The target is a RADIALIS-like protein from rosids.

Target sequence: MASSSWTDEENKAFERALAVYDKDTPDRWHNVARATGGAKTPEEVKIQYELLVKDVKNIESGQVPFPNYTTIDND

Starting nanobody, numbered sequentially along its chain: QVQLQESGGGLVQAGGSLRLSCAKSGRFFLLIRMGWFRQAPGKEREFVAAITSIRGTTNYADSVKGRFTILRDKGMNTAYLQMNSLEPEDTAVYYCAAVYRRPSSRRLENFWGQGTQVTVSS

Here is the predicted structure of the unmutated complex.
């Protein structure tokens, strides 16, 4: 059973990689995966990105500033 | 744990400028939104400005629009609040706040800094 776990170093590298590889080119997710440290596949980094975008869009869609997400989780 | 530390506060004359910084340390969760709140004596903490990750969408309280600018660096380690045309009514403790997502879940968590005093003299 696969369990996706991200280390602090992988998270940091992933965020930096997204800033560098910010165009939707055919190589984007291959490059992001390599820059993240090589332990994540292109598919895994793309999924992580898509989850980030979803969370960002939810916040942008009219959420009040900094609601307490740790008490209520609708995911 | 994620820790936020503000800097850049101080005393400034009306019409002047200050730039606040918020540095993150500790765990490296994935940033969703980062922003600033302020609290004047005897008042509730109020929203000032925020910026989202990825898309960089900014929001400002009406009282600061056109005078304050929120920025963040590419590494998402530091957020800034550029405050121009300061007025005595801007006097408050300014708090950095951020929303992060834990990488292994959809749980979002809020973190707050300790605050930095901004005092605007007339």
């Amino acid at each position: 059973m696969a369990s996706s776990s991200w280390t602090d170093e992988e998270n940091k590298a992933f965020e930096r990689a997204l800033a560098v590889y910010d165009k939707d080119t055919p190589d984007r997710w291959h490059n992001v995966a390599r820059a993240t440290g090589g332990a994540k596949t292109p598919e895994e980094v793309k999924i992580q990105y898509e989850l980030l975008v979803k969370d960002v869009k939810n916040i942008e869609s009219g959420q009040v500033p900094f609601p307490n997400y740790t008490t209520i989780d609708n995911d | 744990q994620v820790q936020l530390q503000e800097s850049g506060g101080g005393l400034v004359q009306a019409g002047g400028s200050l730039r606040l910084s918020c540095a993150k340390s500790g765990r490296f969760f994935l940033l969703i939104r980062m922003g600033w709140f302020r609290q004047a004596p005897g008042k509730e903490r109020e929203f000032v400005a925020a910026i989202t990750s990825i898309r960089g969408t900014t929001n400002y309280a009406d009282s600061v629009k056109g005078r304050f600018t929120i920025l963040r660096d590419k590494g998402m380690n530091t957020a800034y609040l550029q405050m121009n045309s300061l007025e005595p009514e801007d006097t408050a403790v300014y708090y950095c706040a951020a929303v992060y997502r834990r990488p292994s879940s959809r749980r979002l968590e809020n973190f707050w800094g300790q605050g930095t005093q901004v005092t605007v003299s007339s």

All structures and binding outcomes here are predictions, not measurements.

Round 1 mutates the binder's threonine 52 to asparagine, arginine 106 to glycine and leucine 108 to valine. With these in place, predicted binding is weaker than for the starting design, which is kept. In CDR2, Asn52 still hydrogen-bonds to target Glu60 but no longer packs against it. In CDR3, Gly106 gives up arginine's contact with target Leu51, while position 108 still only grazes the target. The pose also shifts, so no single cause stands out.

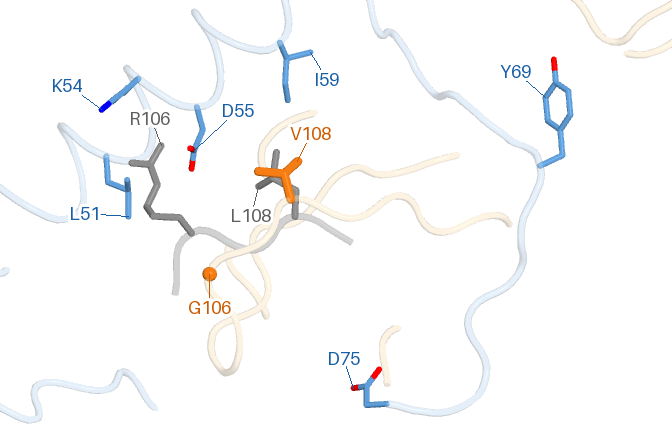
Leucine 108 to valine and arginine 106 to glycine near target Leu51, Lys54 and Asp55, with old side chains gray, new ones orange and target residues blue. Each close-up shows one of several predicted models, with close polar atoms joined by dashes; the discussion ignores those that don't recur across predictions.

Round 2 introduces arginine 27 to lysine, leucine 30 to lysine and leucine 108 to valine. Predicted affinity falls sharply, and the mutations are dropped. The variant has no reliable pose. In CDR1, Arg27 originally forms a salt bridge with target Asp8, and Leu30 nestles against target Phe14 and Leu52, where a charge would plausibly be unwelcome.

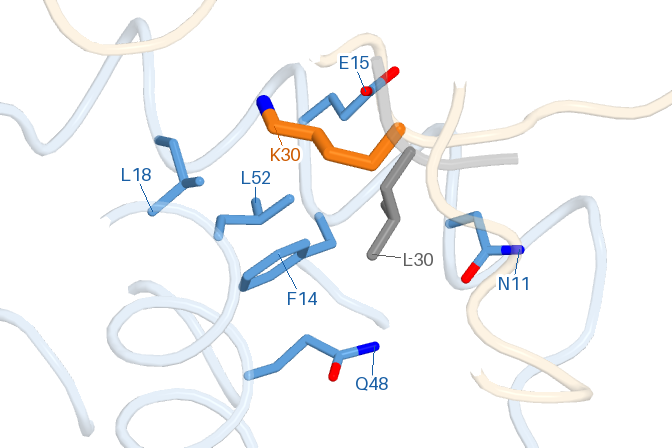
Leucine 30 to lysine, overlaid on the earlier pose, near target Phe14, Gln48 and Leu52.

Round 3 combines leucine 31 to tyrosine, arginine 33 to lysine and leucine 108 to methionine. The set is predicted to be detrimental and is discarded. Before mutation, CDR1's Leu31 hydrogen-bonds through its backbone to target Glu15, and Arg33 lies against target Ile59 and Phe66. The variant's placement is too uncertain to show what changes.

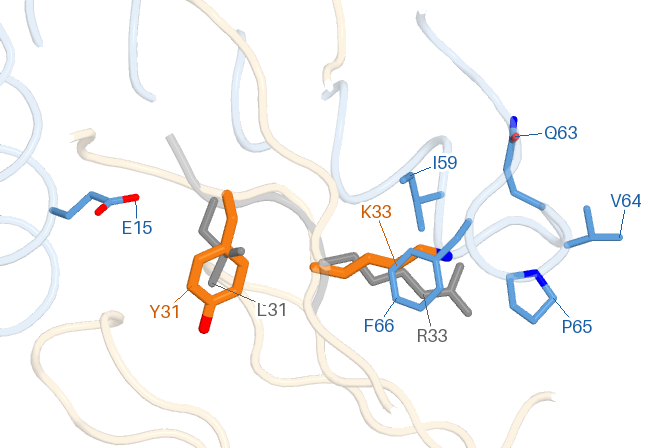
Arginine 33 to lysine and leucine 31 to tyrosine, overlaid on the earlier pose, near target Glu15, Ile59 and Phe66.

Round 4 tries phenylalanine 28 to threonine, proline 103 to alanine and leucine 108 to proline. The computed outcome is a large loss, so the starting design stays. Its Phe28 rests on target Asp8 and Lys12, and its Pro103 on target Trp6 and Asn11. No dependable pose emerges for the variant, though a new proline could distort CDR3.

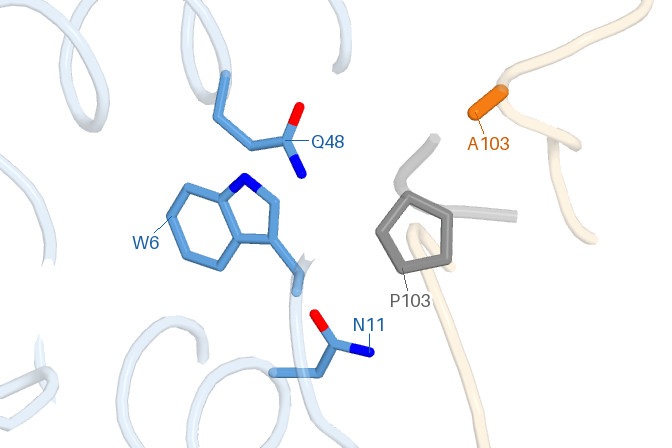
Proline 103 to alanine, overlaid on the earlier pose, near target Trp6, Asn11 and Gln48.

Round 5 mutates leucine 31 to threonine alone. Binding is expected to increase, and this becomes the best design so far. Thr31 keeps the backbone hydrogen bond to target Glu15 and adds one from its side chain. A small hydroxyl donor probably suits this carboxylate better than leucine, which has no polar group to offer.

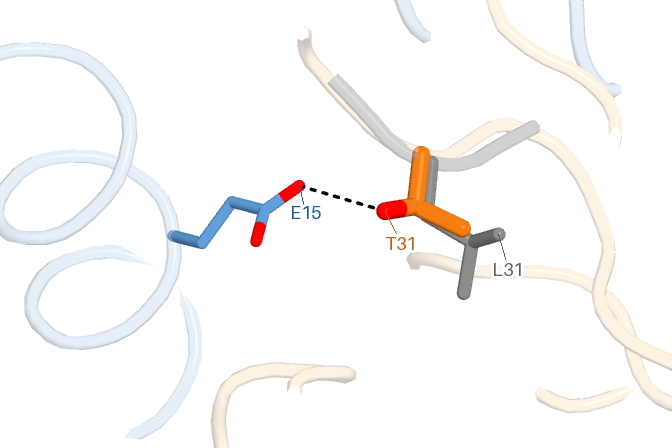
Leucine 31 to threonine beside target Glu15.

Round 6 mutates isoleucine 32 to serine. Predicted binding is far weaker than for the best design so far, so Ile32 stays. It packs against Asp55, Val56 and Ile59 on a target helix, whereas the serine variant cannot be placed reliably. Small, polar serine presumably leaves this largely hydrophobic patch uncovered.

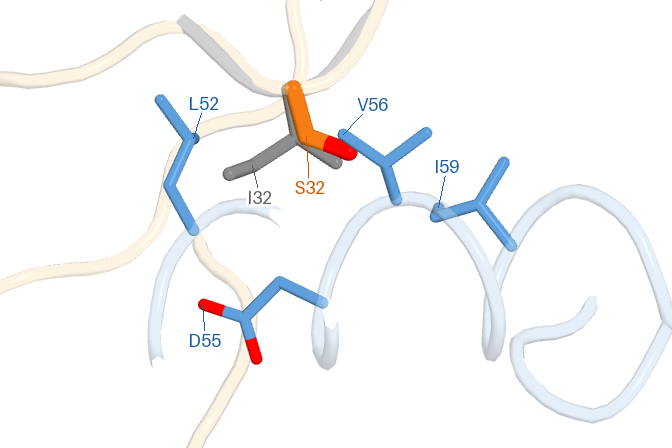
Isoleucine 32 to serine, overlaid on the earlier pose, near target Asp55, Val56 and Ile59.

Round 7 introduces leucine 30 to proline, arginine 55 to lysine and arginine 101 to histidine. Modelled affinity drops steeply, and none is kept. The pose is unresolved, but the mutations disturb Leu30's packing on target Phe14 and the residues that form salt bridges to target Glu60 (Arg55) and Asp55 (Arg101). Mostly neutral histidine is a poor substitute in an ion pair.

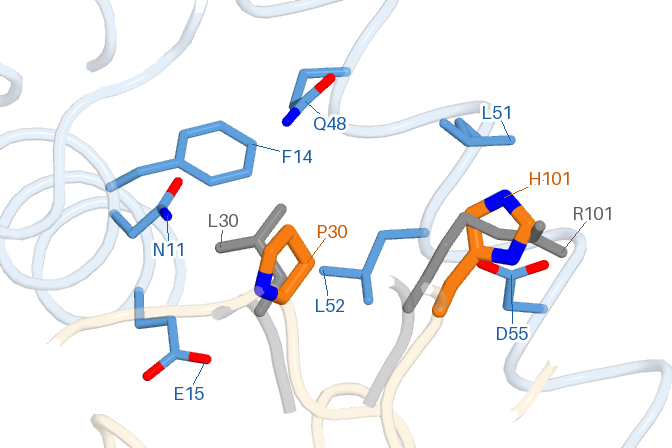
Leucine 30 to proline and arginine 101 to histidine, overlaid on the earlier pose, near target Phe14, Gln48 and Asp55.

Round 8 combines phenylalanine 28 to serine, leucine 30 to isoleucine and isoleucine 54 to leucine. Together they are predicted to be beneficial, and all carry forward. Ser28 preserves the backbone hydrogen bonds to target Asp8 and Asn11, suggesting the ring is dispensable. Ile30 trades contact with target Glu15 for Leu52. In CDR2, Leu54 keeps target Tyr49 and Leu52 and also reaches Val53 and Val56. Better hydrophobic fit may explain the gain, though no mutation is isolated.

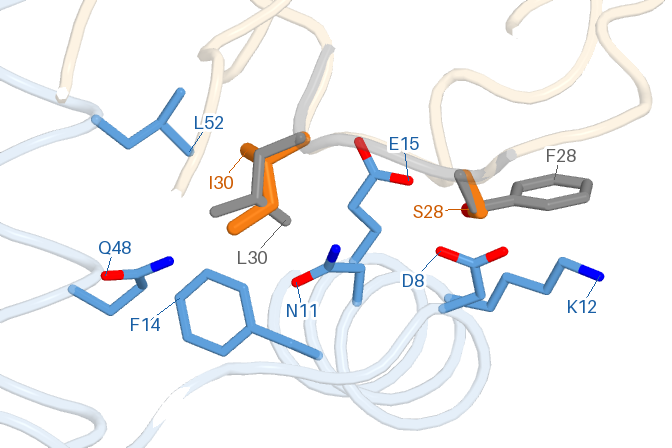
Leucine 30 to isoleucine and phenylalanine 28 to serine near target Asp8, Asn11, Phe14 and Leu52.

Round 9 tries arginine 27 to histidine, arginine 33 to methionine and alanine 97 to tryptophan. The predicted outcome is a wash, and the best design so far stands. His27 replaces the salt bridge to target Asp8 with a hydrogen bond. Met33 keeps target Ile59 but loses Phe66, while Trp97 in CDR3 reaches target Pro67. These changes may offset one another.

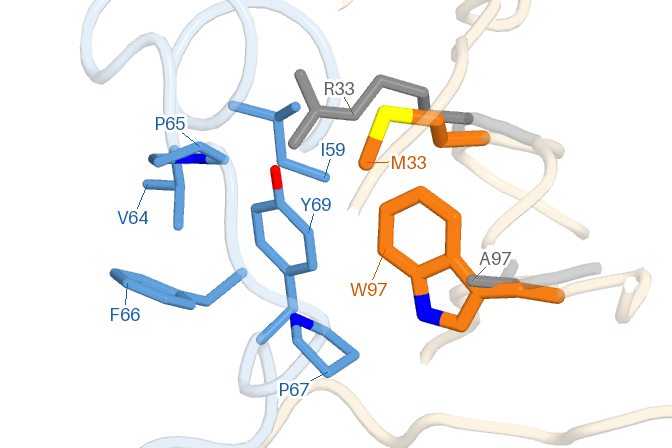
Arginine 33 to methionine and alanine 97 to tryptophan near target Ile59, Phe66 and Pro67.

Round 10 mutates isoleucine 30 to leucine, arginine 33 to lysine and phenylalanine 111 to isoleucine. Binding is expected to decrease greatly, and the set is dropped. Leu30 swaps target Leu52 back for Glu15, Lys33 keeps arginine's partners, and Ile111 in CDR3 loses target Asp73. The pose shifts, and framework Lys74 loses its salt bridge to target Asp22, so the cost may be spread across the interface.

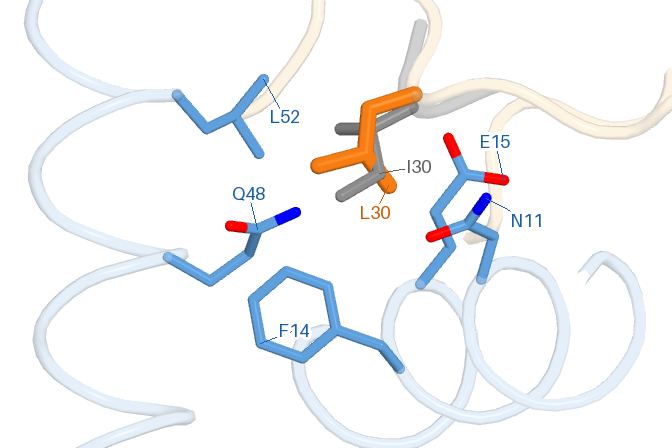
Isoleucine 30 to leucine near target Phe14, Glu15 and Leu52.

Round 11 makes arginine 27 to lysine, phenylalanine 29 to leucine and arginine 102 to tyrosine. Computed binding is much weaker, and none is retained. Lys27 only brushes target Asp8, perhaps lacking the reach and geometry for arginine's salt bridge. Binder positions 29 and 102 have little or no target contact either way, but the pose moves and Ile30 loses target Gln48.

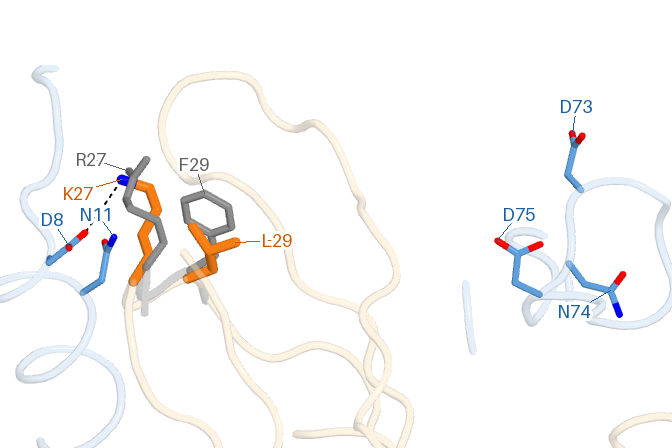
Arginine 27 to lysine and phenylalanine 29 to leucine near target Asp8 and Asn11.

Round 12 introduces valine 99 to lysine, proline 103 to alanine and arginine 106 to glycine, all in CDR3. Predicted affinity rises, making this the best design so far. Lys99 keeps target Ile59 but loses Phe66, and positions 103 and 106 make no lasting contact before or after. The contacts do not explain the gain. Ala103 and Gly106 both appeared in earlier losing sets, a reminder that a combined result does not judge each member.

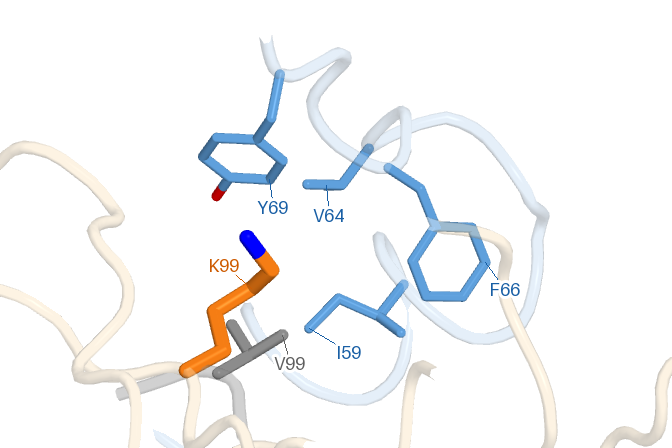
Valine 99 to lysine near target Ile59, Val64 and Phe66.

Round 13 combines phenylalanine 29 to leucine, leucine 54 to valine and threonine 57 to serine. They are predicted to be detrimental and are set aside. Position 29 remains marginal, but shorter Val54 no longer reaches target Val56, and Ser57 loses threonine's hydrogen bond to target Glu60. Threonine's methyl group may help orient its hydroxyl.

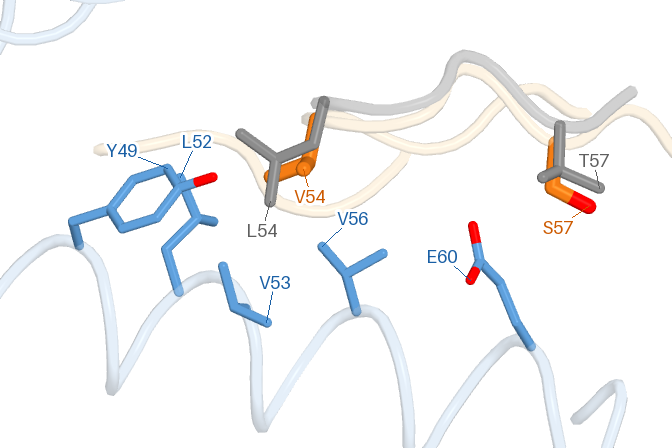
Leucine 54 to valine and threonine 57 to serine near target Val53, Val56 and Glu60.

Round 14 tries serine 28 to alanine, isoleucine 30 to asparagine and arginine 33 to glutamate. The modelled outcome is a heavy loss, and all are dropped. Ala28 loses target Asp8 and Asn11. Asn30 hydrogen-bonds to target Asn11 and Gln48 but abandons Leu52, and Glu33 loses target Phe66. The new hydrogen bonds apparently cannot repay the lost packing.

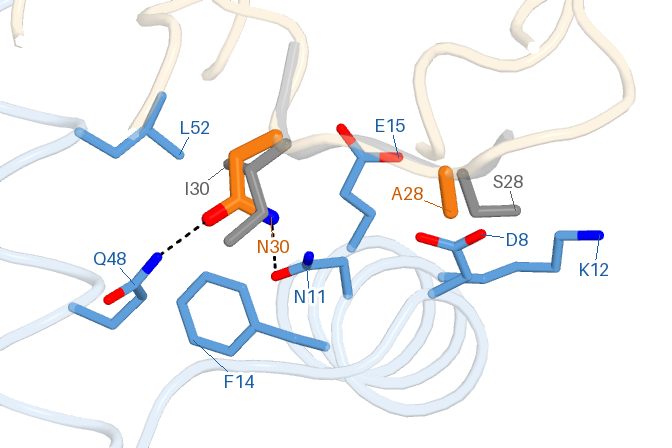
Isoleucine 30 to asparagine and serine 28 to alanine near target Asp8, Asn11, Gln48 and Leu52.

Round 15 mutates arginine 27 to lysine, arginine 33 to tyrosine and asparagine 110 to tryptophan. Binding is expected to decrease, leaving the best design so far unchanged. Tyr33 keeps target Ile59 and Phe66, and Trp110 in CDR3 settles against target Pro67. However, Lys27 again misses the salt bridge to target Asp8, and binder Phe37 and Lys99 lose packing, which may outweigh the added contact.

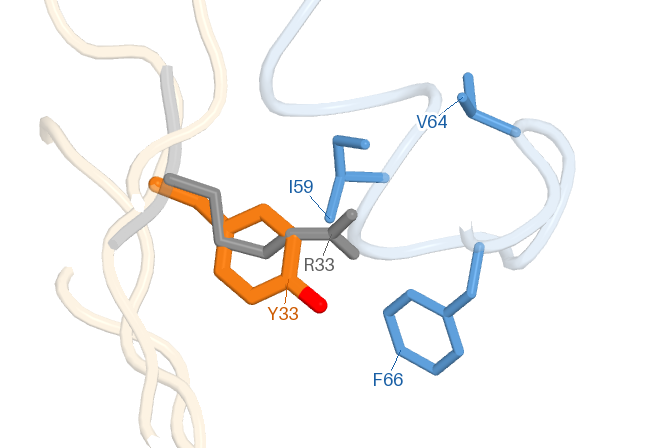
Arginine 33 to tyrosine near target Ile59, Val64 and Phe66.

Round 16 makes leucine 54 to proline, arginine 55 to glutamate and leucine 108 to valine. Predicted binding is far weaker, and the set is discarded. Pro54 exchanges target Val56 for Tyr49, and position 108 stays peripheral. Glu55 hydrogen-bonds to target Tyr49 but forfeits the salt bridge to Glu60, which it would probably repel. Binder Thr52 also loses its hydrogen bond to that glutamate.

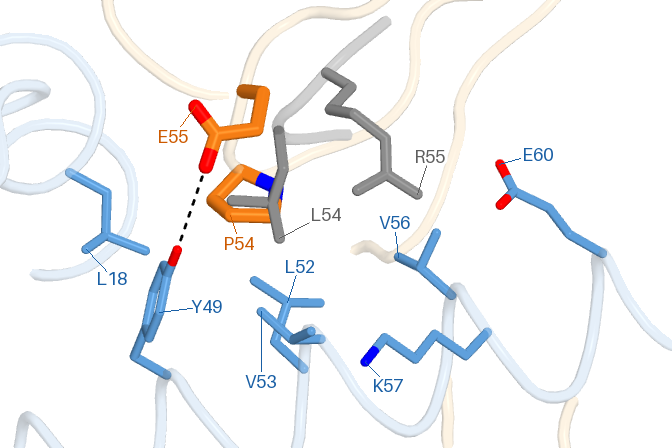
Leucine 54 to proline and arginine 55 to glutamate near target Tyr49, Val56 and Glu60.

The best design overall comes from round 12, with a confidently modelled interface and far stronger predicted binding than the start. It carries Ser28, Ile30, Thr31, Leu54, Lys99, Ala103 and Gly106.

Final sequence: QVQLQESGGGLVQAGGSLRLSCAKSGRSFITIRMGWFRQAPGKEREFVAAITSLRGTTNYADSVKGRFTILRDKGMNTAYLQMNSLEPEDTAVYYCAAKYRRASSGRLENFWGQGTQVTVSS

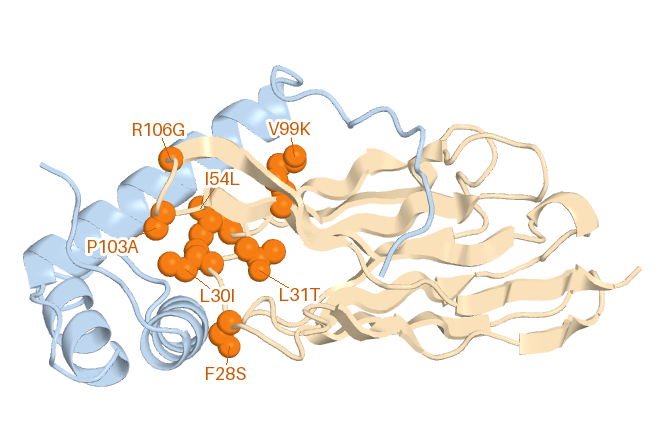
The final complex, with the target pale blue, the binder pale orange and side chains that differ from the start as orange spheres.

The predictions favor aliphatic side chains against the target's helices: binder Ile30 on Phe14 and Leu52, Ile32 on Val56 and Ile59, and Leu54 on Leu52, Val53 and Val56. Binder Arg33 and framework Phe37 and Phe47 meet the target's loop at Phe66. Around this core, the target's acidic residues call for positive charges or hydroxyls: binder Arg27 for Asp8, Thr31 by Glu15, Arg101 for Asp55, and Thr52, Arg55 and Thr57 for Glu60. Serine suffices at binder position 28.

The predictions disfavor polar residues at binder positions 30 and 32, proline at 30 or 54, valine at 54, lysine at 27 and a negative charge at 55. Only the effects of threonine 31 and serine 32 are isolated, so the other preferences are inferred from combinations.